Side-chain edits in an antibody Fv against ribosomal protein bS16

Our target is small ribosomal subunit protein bS16 from Magnetococcus marinus: MAVCIRLARGGKKKKPVYSVVVADKRMARDGRFLEKLGQYIPMKEGGTFAINQERYAHWISQGAKPSETVGKLVAKQQNAAEA

We start from this Fv, with VH and VL each numbered sequentially: VH: EVQLVESGGGLVQPGGSLRLSCAASGFTFSSYDMNWVRQAPGKGLEWVGEIESKKDGGTTHYAESVKGRFTISRDDSKNSLYLQMNSLKTEDTAVYYCARELPYKDEDYERYQGFDPWGQGTTVTVSS VL: DIVMTQTPLSLSVTPGQPASISCKSSQSLLVIVDDERLNWVLQKPGQSPQRLIYEASKLHSGVPDRFSGSGSGTDFTLKISRVEAEDVGVYYCMQNRGDPTFGQGTKLEIK

Folding the sequences together gives this model.
């Protein structure tokens, strides 16, 4: 199974809005995804990141592979909550 | 090999108009955002504005100092970038450079390498 | 606009000695975990600007490894480990987090 968790850019170049999406790499290249888990808005207040932690953990448990950027965003959020 | 060549500079009186051109070669011009940067005599660099690639919407953005007076356009079929300068002021006297913004994709996230290349510059003098 | 402040504005260095240039921004240039929108640009005498460093610390292709960049957030540094004659020129920091802005420039000379 080749399921990934990645960013999908929306918005404008100067004001991007990324969706955090679950996608199966075996699906068509038309940009379809299985589920939206959250959103990252890098230009708002030092970067506003929100993700459904329960659904993220579910997909990880099913073998989904997060992109490096998604992994870093989740790790940063977890470290901030621990502090 | 990758090259930008500006032209159209010259002497113009305050209130006049001038159109600069930037000819691109050695890369797929239509895929890149393009910028104008100027440098007044003996001064530092000042960004003038940009035009996005067509696939990013073709939107223009301008520095406040030129907004309403300058217009950036592109003709992808001619690999050319343009700067229309109206209502010129003595403060607009500068060498004008065109520059390509160099993006790259890091997996699912777009990053930027700044401006590369820069053209050789064309000189605009606004004087009575 | 994001204001970029360079220090020093002028630097005179003996060949073979190190040089260091500071650049401070009026707001953070960090977009994501490690995407610092800070660039260093060199303009040699009589020439067009040329790229040196992007993302605060990454060298462009063809830039000698005696150049290095560091810093994050609002404080950035360009270092030259051993200055050579061809390094003479004006160094600019530039942010591309928003509409680009440049520092005032630092003129590097050989004494």
């Amino acid at each position: 199974m080749a399921v990934c968790i990645r960013l999908a850019r929306g918005g404008k170049k100067k004001k991007p809005v990324y969706s955090v999406v679950v996608a199966d790499k075996r699906m068509a290249r038309d940009g379809r995804f299985l589920e939206k888990l959250g959103q990252y808005i890098p230009m708002k207040e030092g970067g506003t990141f929100a993700i459904n932690q329960e659904r993220y953990a579910h997909w990880i448990s099913q073998g989904a592979k997060p992109s490096e950027t998604v992994g870093k965003l989740v790790a940063k959020q977890q470290n901030a909550a621990e502090a | 090999e990758v090259q930008l060549v500006e032209s159209g500079g010259g002497l113009v009186q305050p209130g006049g108009s001038l159109r600069l051109s930037c000819a691109a070669s050695g890369f797929t011009f239509s895929s890149y955002d393009m910028n104008w940067v100027r440098q007044a005599p003996g001064k530092g660099l000042e960004w003038v504005g940009e035009i996005e690639s067509k696939k990013d919407g073709g939107t223009t953005h301008y520095a406040e100092s030129v907004k309403g007076r300058f217009t950036i356009s592109r003709d992808d079929s001619k690999n050319s970038l343009y700067l229309q300068m109206n209502s010129l002021k003595t403060e607009d006297t500068a060498v004008y450079y065109c520059a390509r913004e160099l993006p790259y994709k890091d997996e699912d996230y777009e990053r930027y390498q700044g401006f590369d290349p820069w053209g050789q510059g064309t000189t605009v003098t606004v004087s009575s | 606009d994001i204001v970029m402040t360079q220090t020093p504005l002028s630097l005179s260095v003996t060949p073979g000695q190190p040089a260091s240039i500071s650049c401070k921004s009026s707001q953070s240039l960090l977009v994501i975990v490690d995407d610092e929108r800070l660039n260093w640009v060199l303009q040699k005498p009589g020439q067009s600007p040329q790229r040196l460093i992007y993302e605060a610390s990454k060298l462009h292709s063809g830039v000698p490894d005696r150049f290095s960049g560091s810093g994050s957030g609002t404080d950035f540094t360009l270092k030259i480990s051993r200055v050579e004659a061809e390094d003479v020129g004006v160094y600019y920091c530039m942010q591309n987090r928003g509409d680009p802005t440049f520092g005032q420039g630092t003129k590097l000379e050989i004494k």

Every structure here is modeled, so take each effect on binding as a prediction rather than a measurement.

Mutant 1. We begin with VH G58Y and VL E36Q, and of the two designs, start and mutant, the better predicted binder is the mutant. Neither position holds a steady contact with the target, before or after. Elsewhere, VH E110 gains a salt bridge to target R9, while VH K55 brings a like charge near that arginine, so the contacts offer no clear explanation. Both edits go into the template, our best design so far.

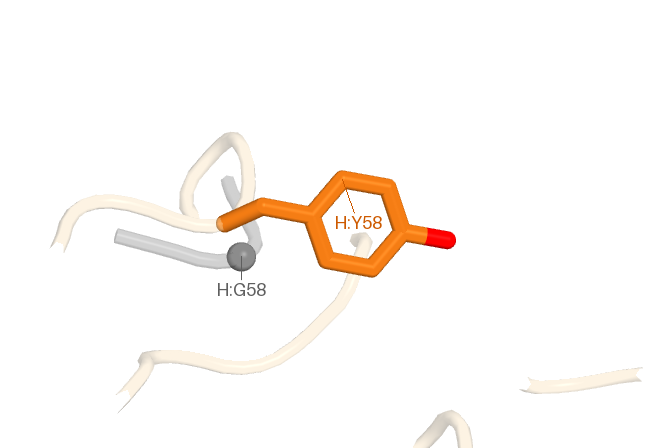
VH G58Y, with no target residue near enough to draw; in the close-ups, old side chains are gray, new ones orange and target residues blue. These views use one predicted model apiece and draw its polar contacts as dashes; the text follows the consensus of the predictions, so the two can differ.

Mutant 2. Next comes VL V31F, and the computed verdict is strongly beneficial. In the template, valine rests against target P42 alone. Phenylalanine reaches target P16, Y18, P42 and M43, and its backbone hydrogen-bonds to target Y40. The ring plausibly covers a nonpolar patch too broad for valine, outweighing losses elsewhere that include the VH E110 salt bridge. This becomes the template.

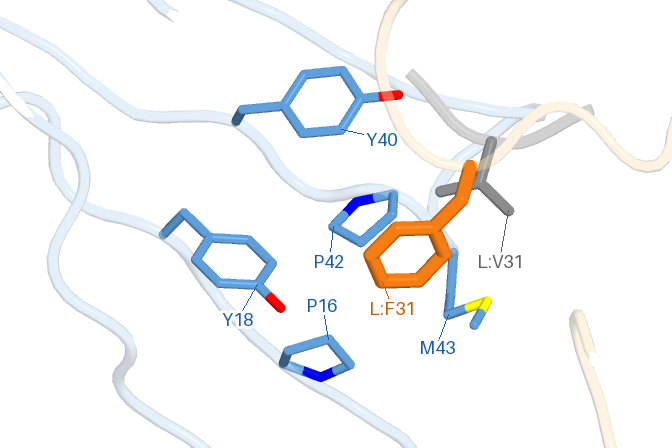
VL V31F with target P16, Y18, Y40, P42 and M43.

Mutant 3. With VH P103K, the modeled interaction is preserved. Neither proline nor lysine steadily touches the target from this spot in CDR-H3, so the added charge seems to find no partner. We keep the template.

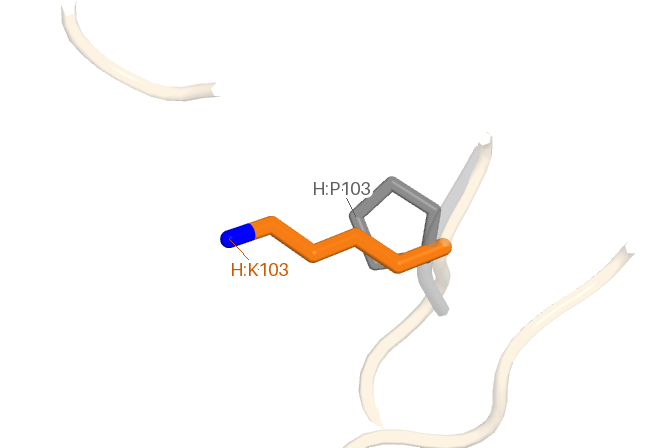
VH P103K, with no target residue close enough to show.

Mutant 4. VL R97W leaves the predicted stability of the complex about unchanged. Arginine hydrogen-bonds to the backbone of target P42. Tryptophan instead lies against target M43, which VL F31 stops touching. It looks like an even trade, and arginine stays.

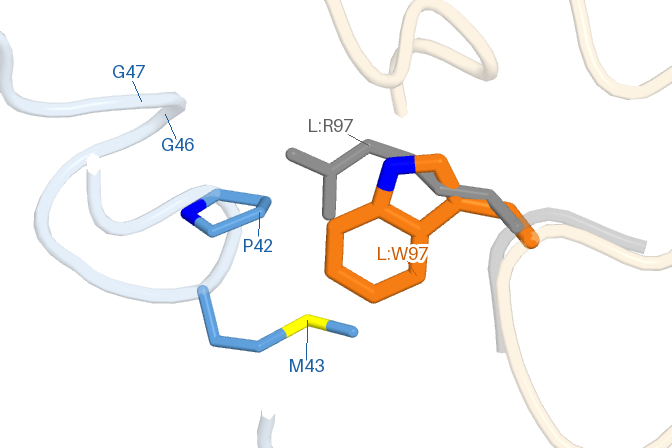
VL R97W with target P42, M43, G46 and G47.

Mutant 5. The VH E107S mutant is expected to bind about as well as the template. Glutamate sits against target S67 and hydrogen-bonds to the backbone of target E68, whereas serine uses its own backbone to bond to target R29. Neighboring VH D108 picks up packing against target R6 and S67, which may compensate. We leave the edit behind.

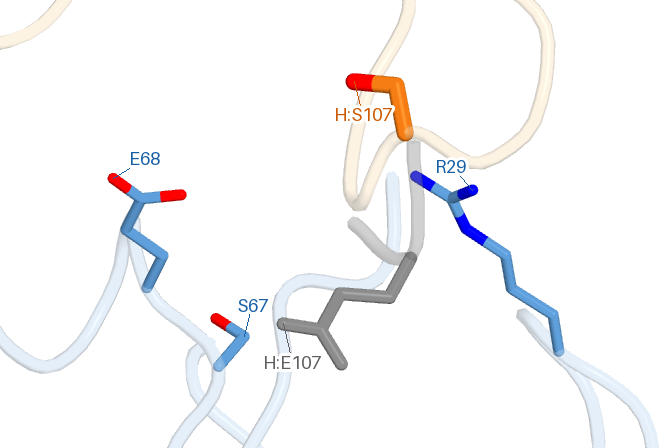
VH E107S with target R29, S67 and E68.

Mutant 6. Between the template and VH K105Q, neither is the better predicted binder. Lysine has no lasting target contact here, and glutamine makes none. Next door, VH D106 gains a hydrogen bond to target T69, with no apparent benefit. The template stands.

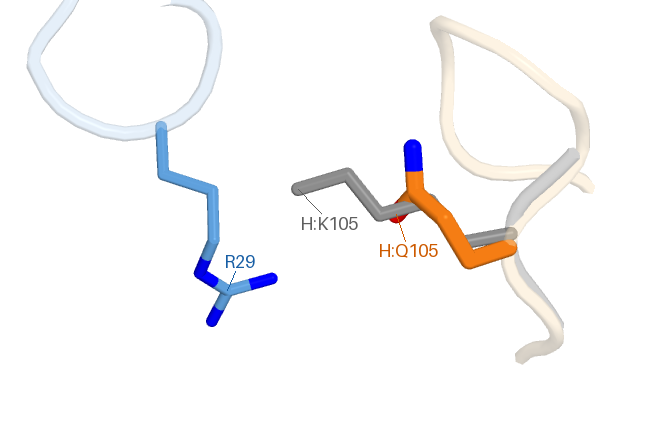
VH K105Q with target R29.

Mutant 7. For VH E107R, the computed verdict is inconsequential. Glutamate's contacts with target S67 and E68 go, and arginine only grazes E68, forming no salt bridge. Since serine is tolerated too, this side chain probably contributes little. We keep glutamate.

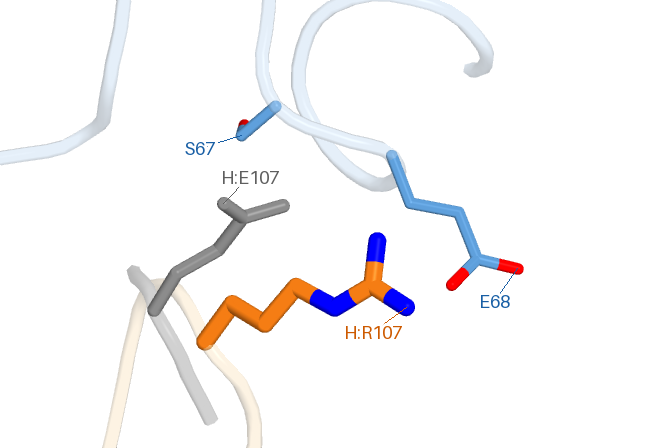
VH E107R with target S67 and E68.

Mutant 8. With VH Y104E, the modeled interaction is slightly strengthened. Neither side chain steadily contacts the target, so the effect is presumably indirect. VH E110 regains its salt bridge to target R9 and hydrogen-bonds to target Y18, while VL I32 exchanges target Y18 for T69. Extra negative charge may also suit this basic target. We carry the edit forward.

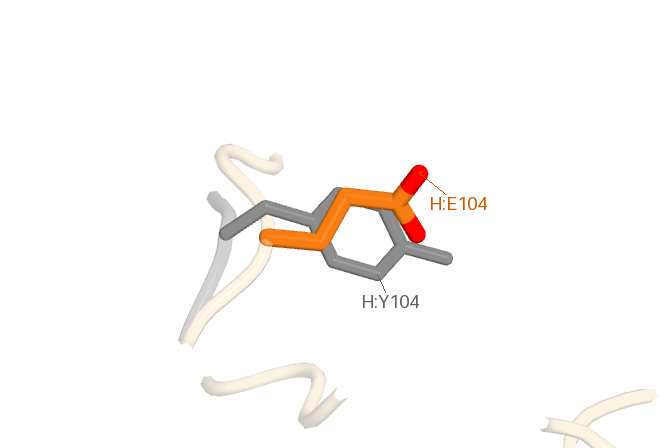
VH Y104E, with no target residue within drawing range.

Mutant 9. VL F31I is predicted to destabilize the complex greatly. Isoleucine keeps the backbone hydrogen bond to target Y40 and the contact with M43, but gives up target P16, Y18 and P42. VH D108 also loses hydrogen bonds to target L7 and T69. Both valine and isoleucine fall well short here, which suggests that the patch needs the reach and flat face of a ring as well as hydrophobicity. Phenylalanine stays.

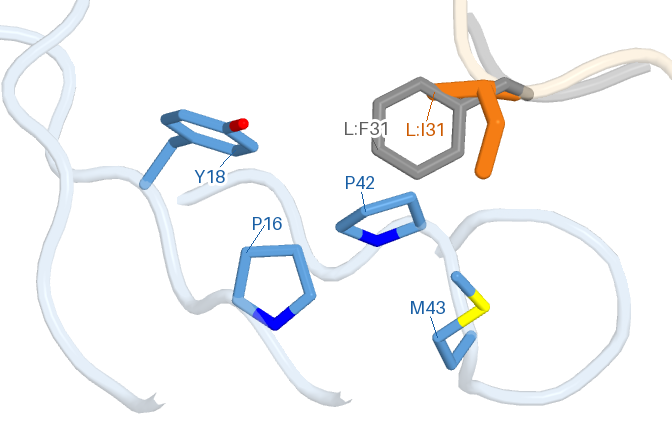
VL F31I with target P16, Y18, P42 and M43.

Mutant 10. The reversion VH Y58G is expected to bind about as well as the template. Neither residue holds a target contact, although the salt bridge from VH D56 to target R9 drops out. Tyrosine thus looks dispensable, which points to VL E36Q as the source of the first gain, though we never see that edit alone. The template keeps tyrosine.

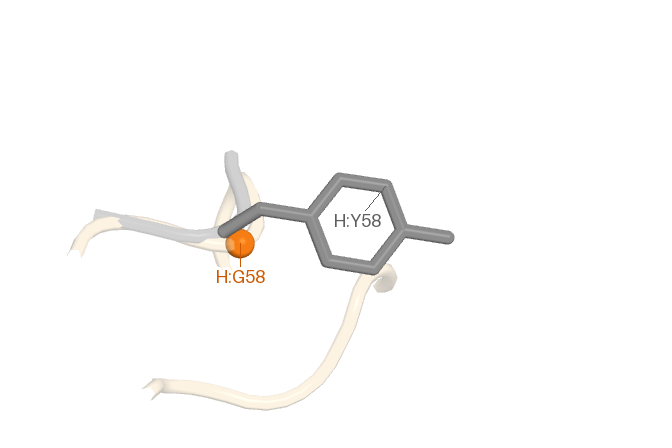
VH Y58G, with no target residue near enough to appear.

Mutant 11. We return to VL R97W, now alongside VH E104, and the better predicted binder is the template. Again, a hydrogen bond to the backbone of target P42 gives way to packing against target M43. This time VH D108 also loses its hydrogen bonds to target L7 and T69, and VL D34 comes near the like charge of target E68. Those shifts may explain why a previously neutral edit now has a cost. We retain arginine.

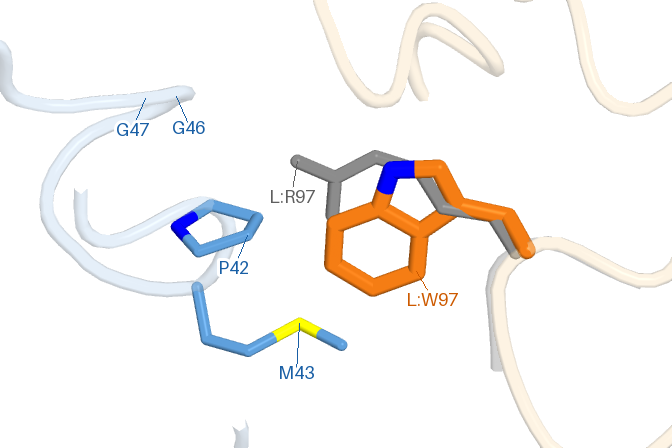
VL R97W beside target P42, M43, G46 and G47.

Mutant 12. For VH E52D, the computed verdict is neutral. Glutamate leans against target K13, and the shorter aspartate forms a salt bridge with it. Meanwhile, VH E110 loses its bonds to target R9 and Y18, perhaps canceling any gain. The template is unchanged.

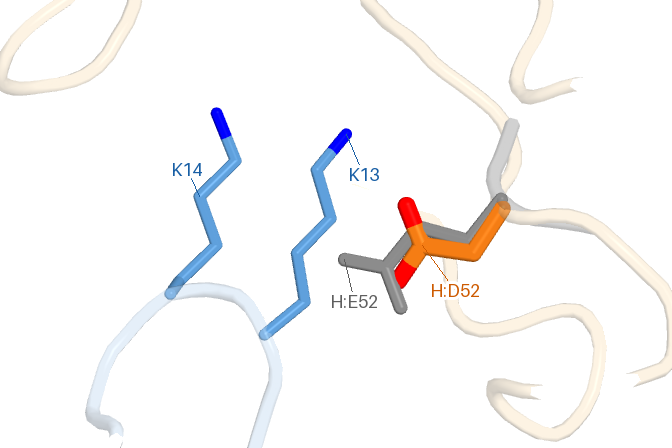
VH E52D with target K13 and K14.

Mutant 13. With VL L30Y and VL D34Q together, the modeled interaction is slightly weakened. Tyrosine hydrogen-bonds to target K76, which leucine only brushes. Glutamine, however, hardly reaches target K72, aspartate's salt-bridge partner. The lost charge pair may outweigh the new hydrogen bond, but we cannot separate the edits, and we take neither.

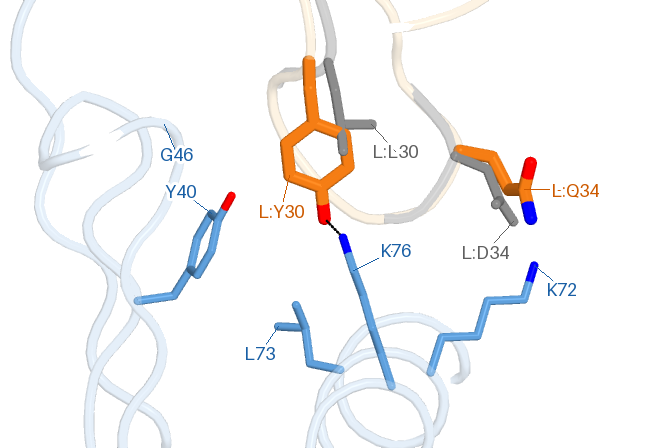
VL L30Y and VL D34Q with target Y40, G46, K72, L73 and K76.

Mutant 14. VH Y109R with VL I32L is predicted to destabilize the complex severely. Arginine still lies against target Y18, and leucine against target Y40 and L73, even adding a backbone hydrogen bond to Y40. But both positions lose target T69, as does a hydrogen bond from VH D108, and VL F31 slips off target P16. This region seems sensitive to shape, and arginine may be unwelcome on a basic target. Either edit could be responsible, and both are dropped.

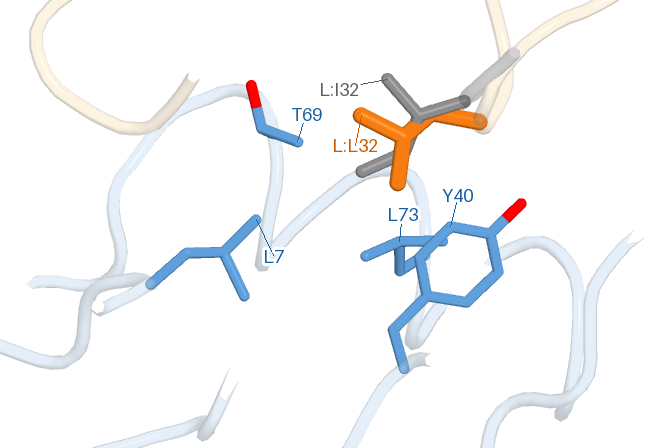
VL I32L with target L7, Y40, T69 and L73.

Mutant 15. The mutant carrying VH D56Q and VL L30Q is expected to bind less tightly than the template. At VH 56, the salt bridge to target R9 becomes a hydrogen bond. At VL 30, glutamine skims target K76 much as leucine does. The lost charge is a plausible cause, though neither edit is isolated and contacts with target S67 and T69 also fall away. We keep the template.

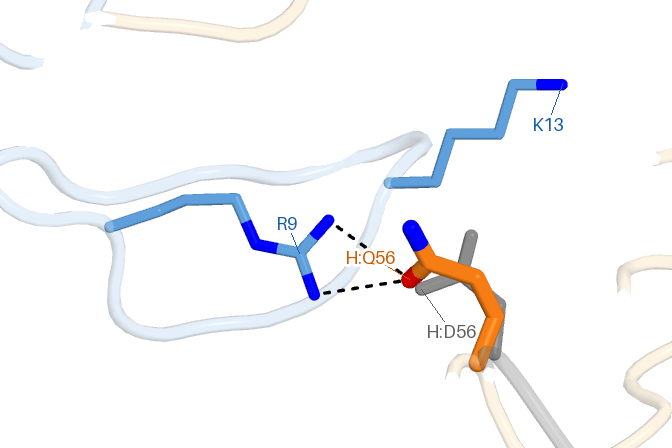
VH D56Q with target R9 and K13.

Our best design, then, is mutant 8, which carries VH G58Y, VH Y104E, VL V31F and VL E36Q. It is predicted to bind far better than the start, with a confidently modeled interface. Here is its sequence: VH: EVQLVESGGGLVQPGGSLRLSCAASGFTFSSYDMNWVRQAPGKGLEWVGEIESKKDGYTTHYAESVKGRFTISRDDSKNSLYLQMNSLKTEDTAVYYCARELPEKDEDYERYQGFDPWGQGTTVTVSS VL: DIVMTQTPLSLSVTPGQPASISCKSSQSLLFIVDDQRLNWVLQKPGQSPQRLIYEASKLHSGVPDRFSGSGSGTDFTLKISRVEAEDVGVYYCMQNRGDPTFGQGTKLEIK

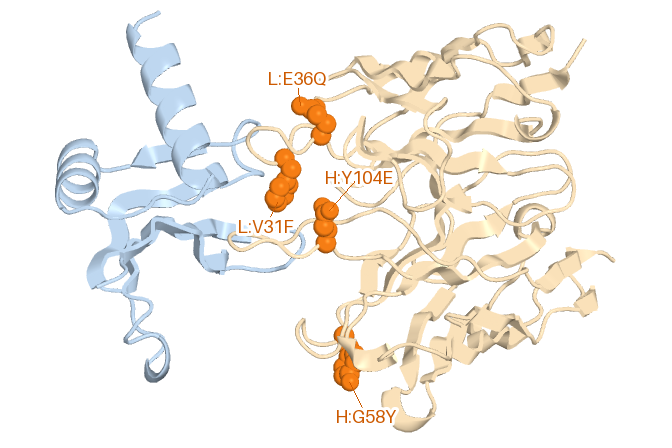
The whole final complex, with the target pale blue, the binder pale orange and side chains that differ from the start as orange spheres.

So what does this target want? Above all, the predictions favor an aromatic ring at VL 31, where phenylalanine spans target P16, Y18, P42 and M43. Nearby, they favor keeping the branched VL I32 and aromatic VH Y109 together against target T69, with VH D108 hydrogen-bonding to target L7, S67 and T69.

Around that core, the favored design meets basic residues with acids. VH D33, E50 and E101 pair with target K13, VH E50 and VL D99 with target K14, VH D56 and E110 with target R9, and VL D34 with target K72. Arginine at VL 97 supplies a hydrogen bond to the target's backbone.

VH 58, 103, 105 and 107 tolerate the alternatives we have seen. The predictions argue against smaller aliphatic residues at VL 31, tryptophan at VL 97 in the final setting, and combining VH Y109R with VL I32L. More tentatively, since the evidence comes from paired edits, they argue against neutralizing VH D56 or VL D34.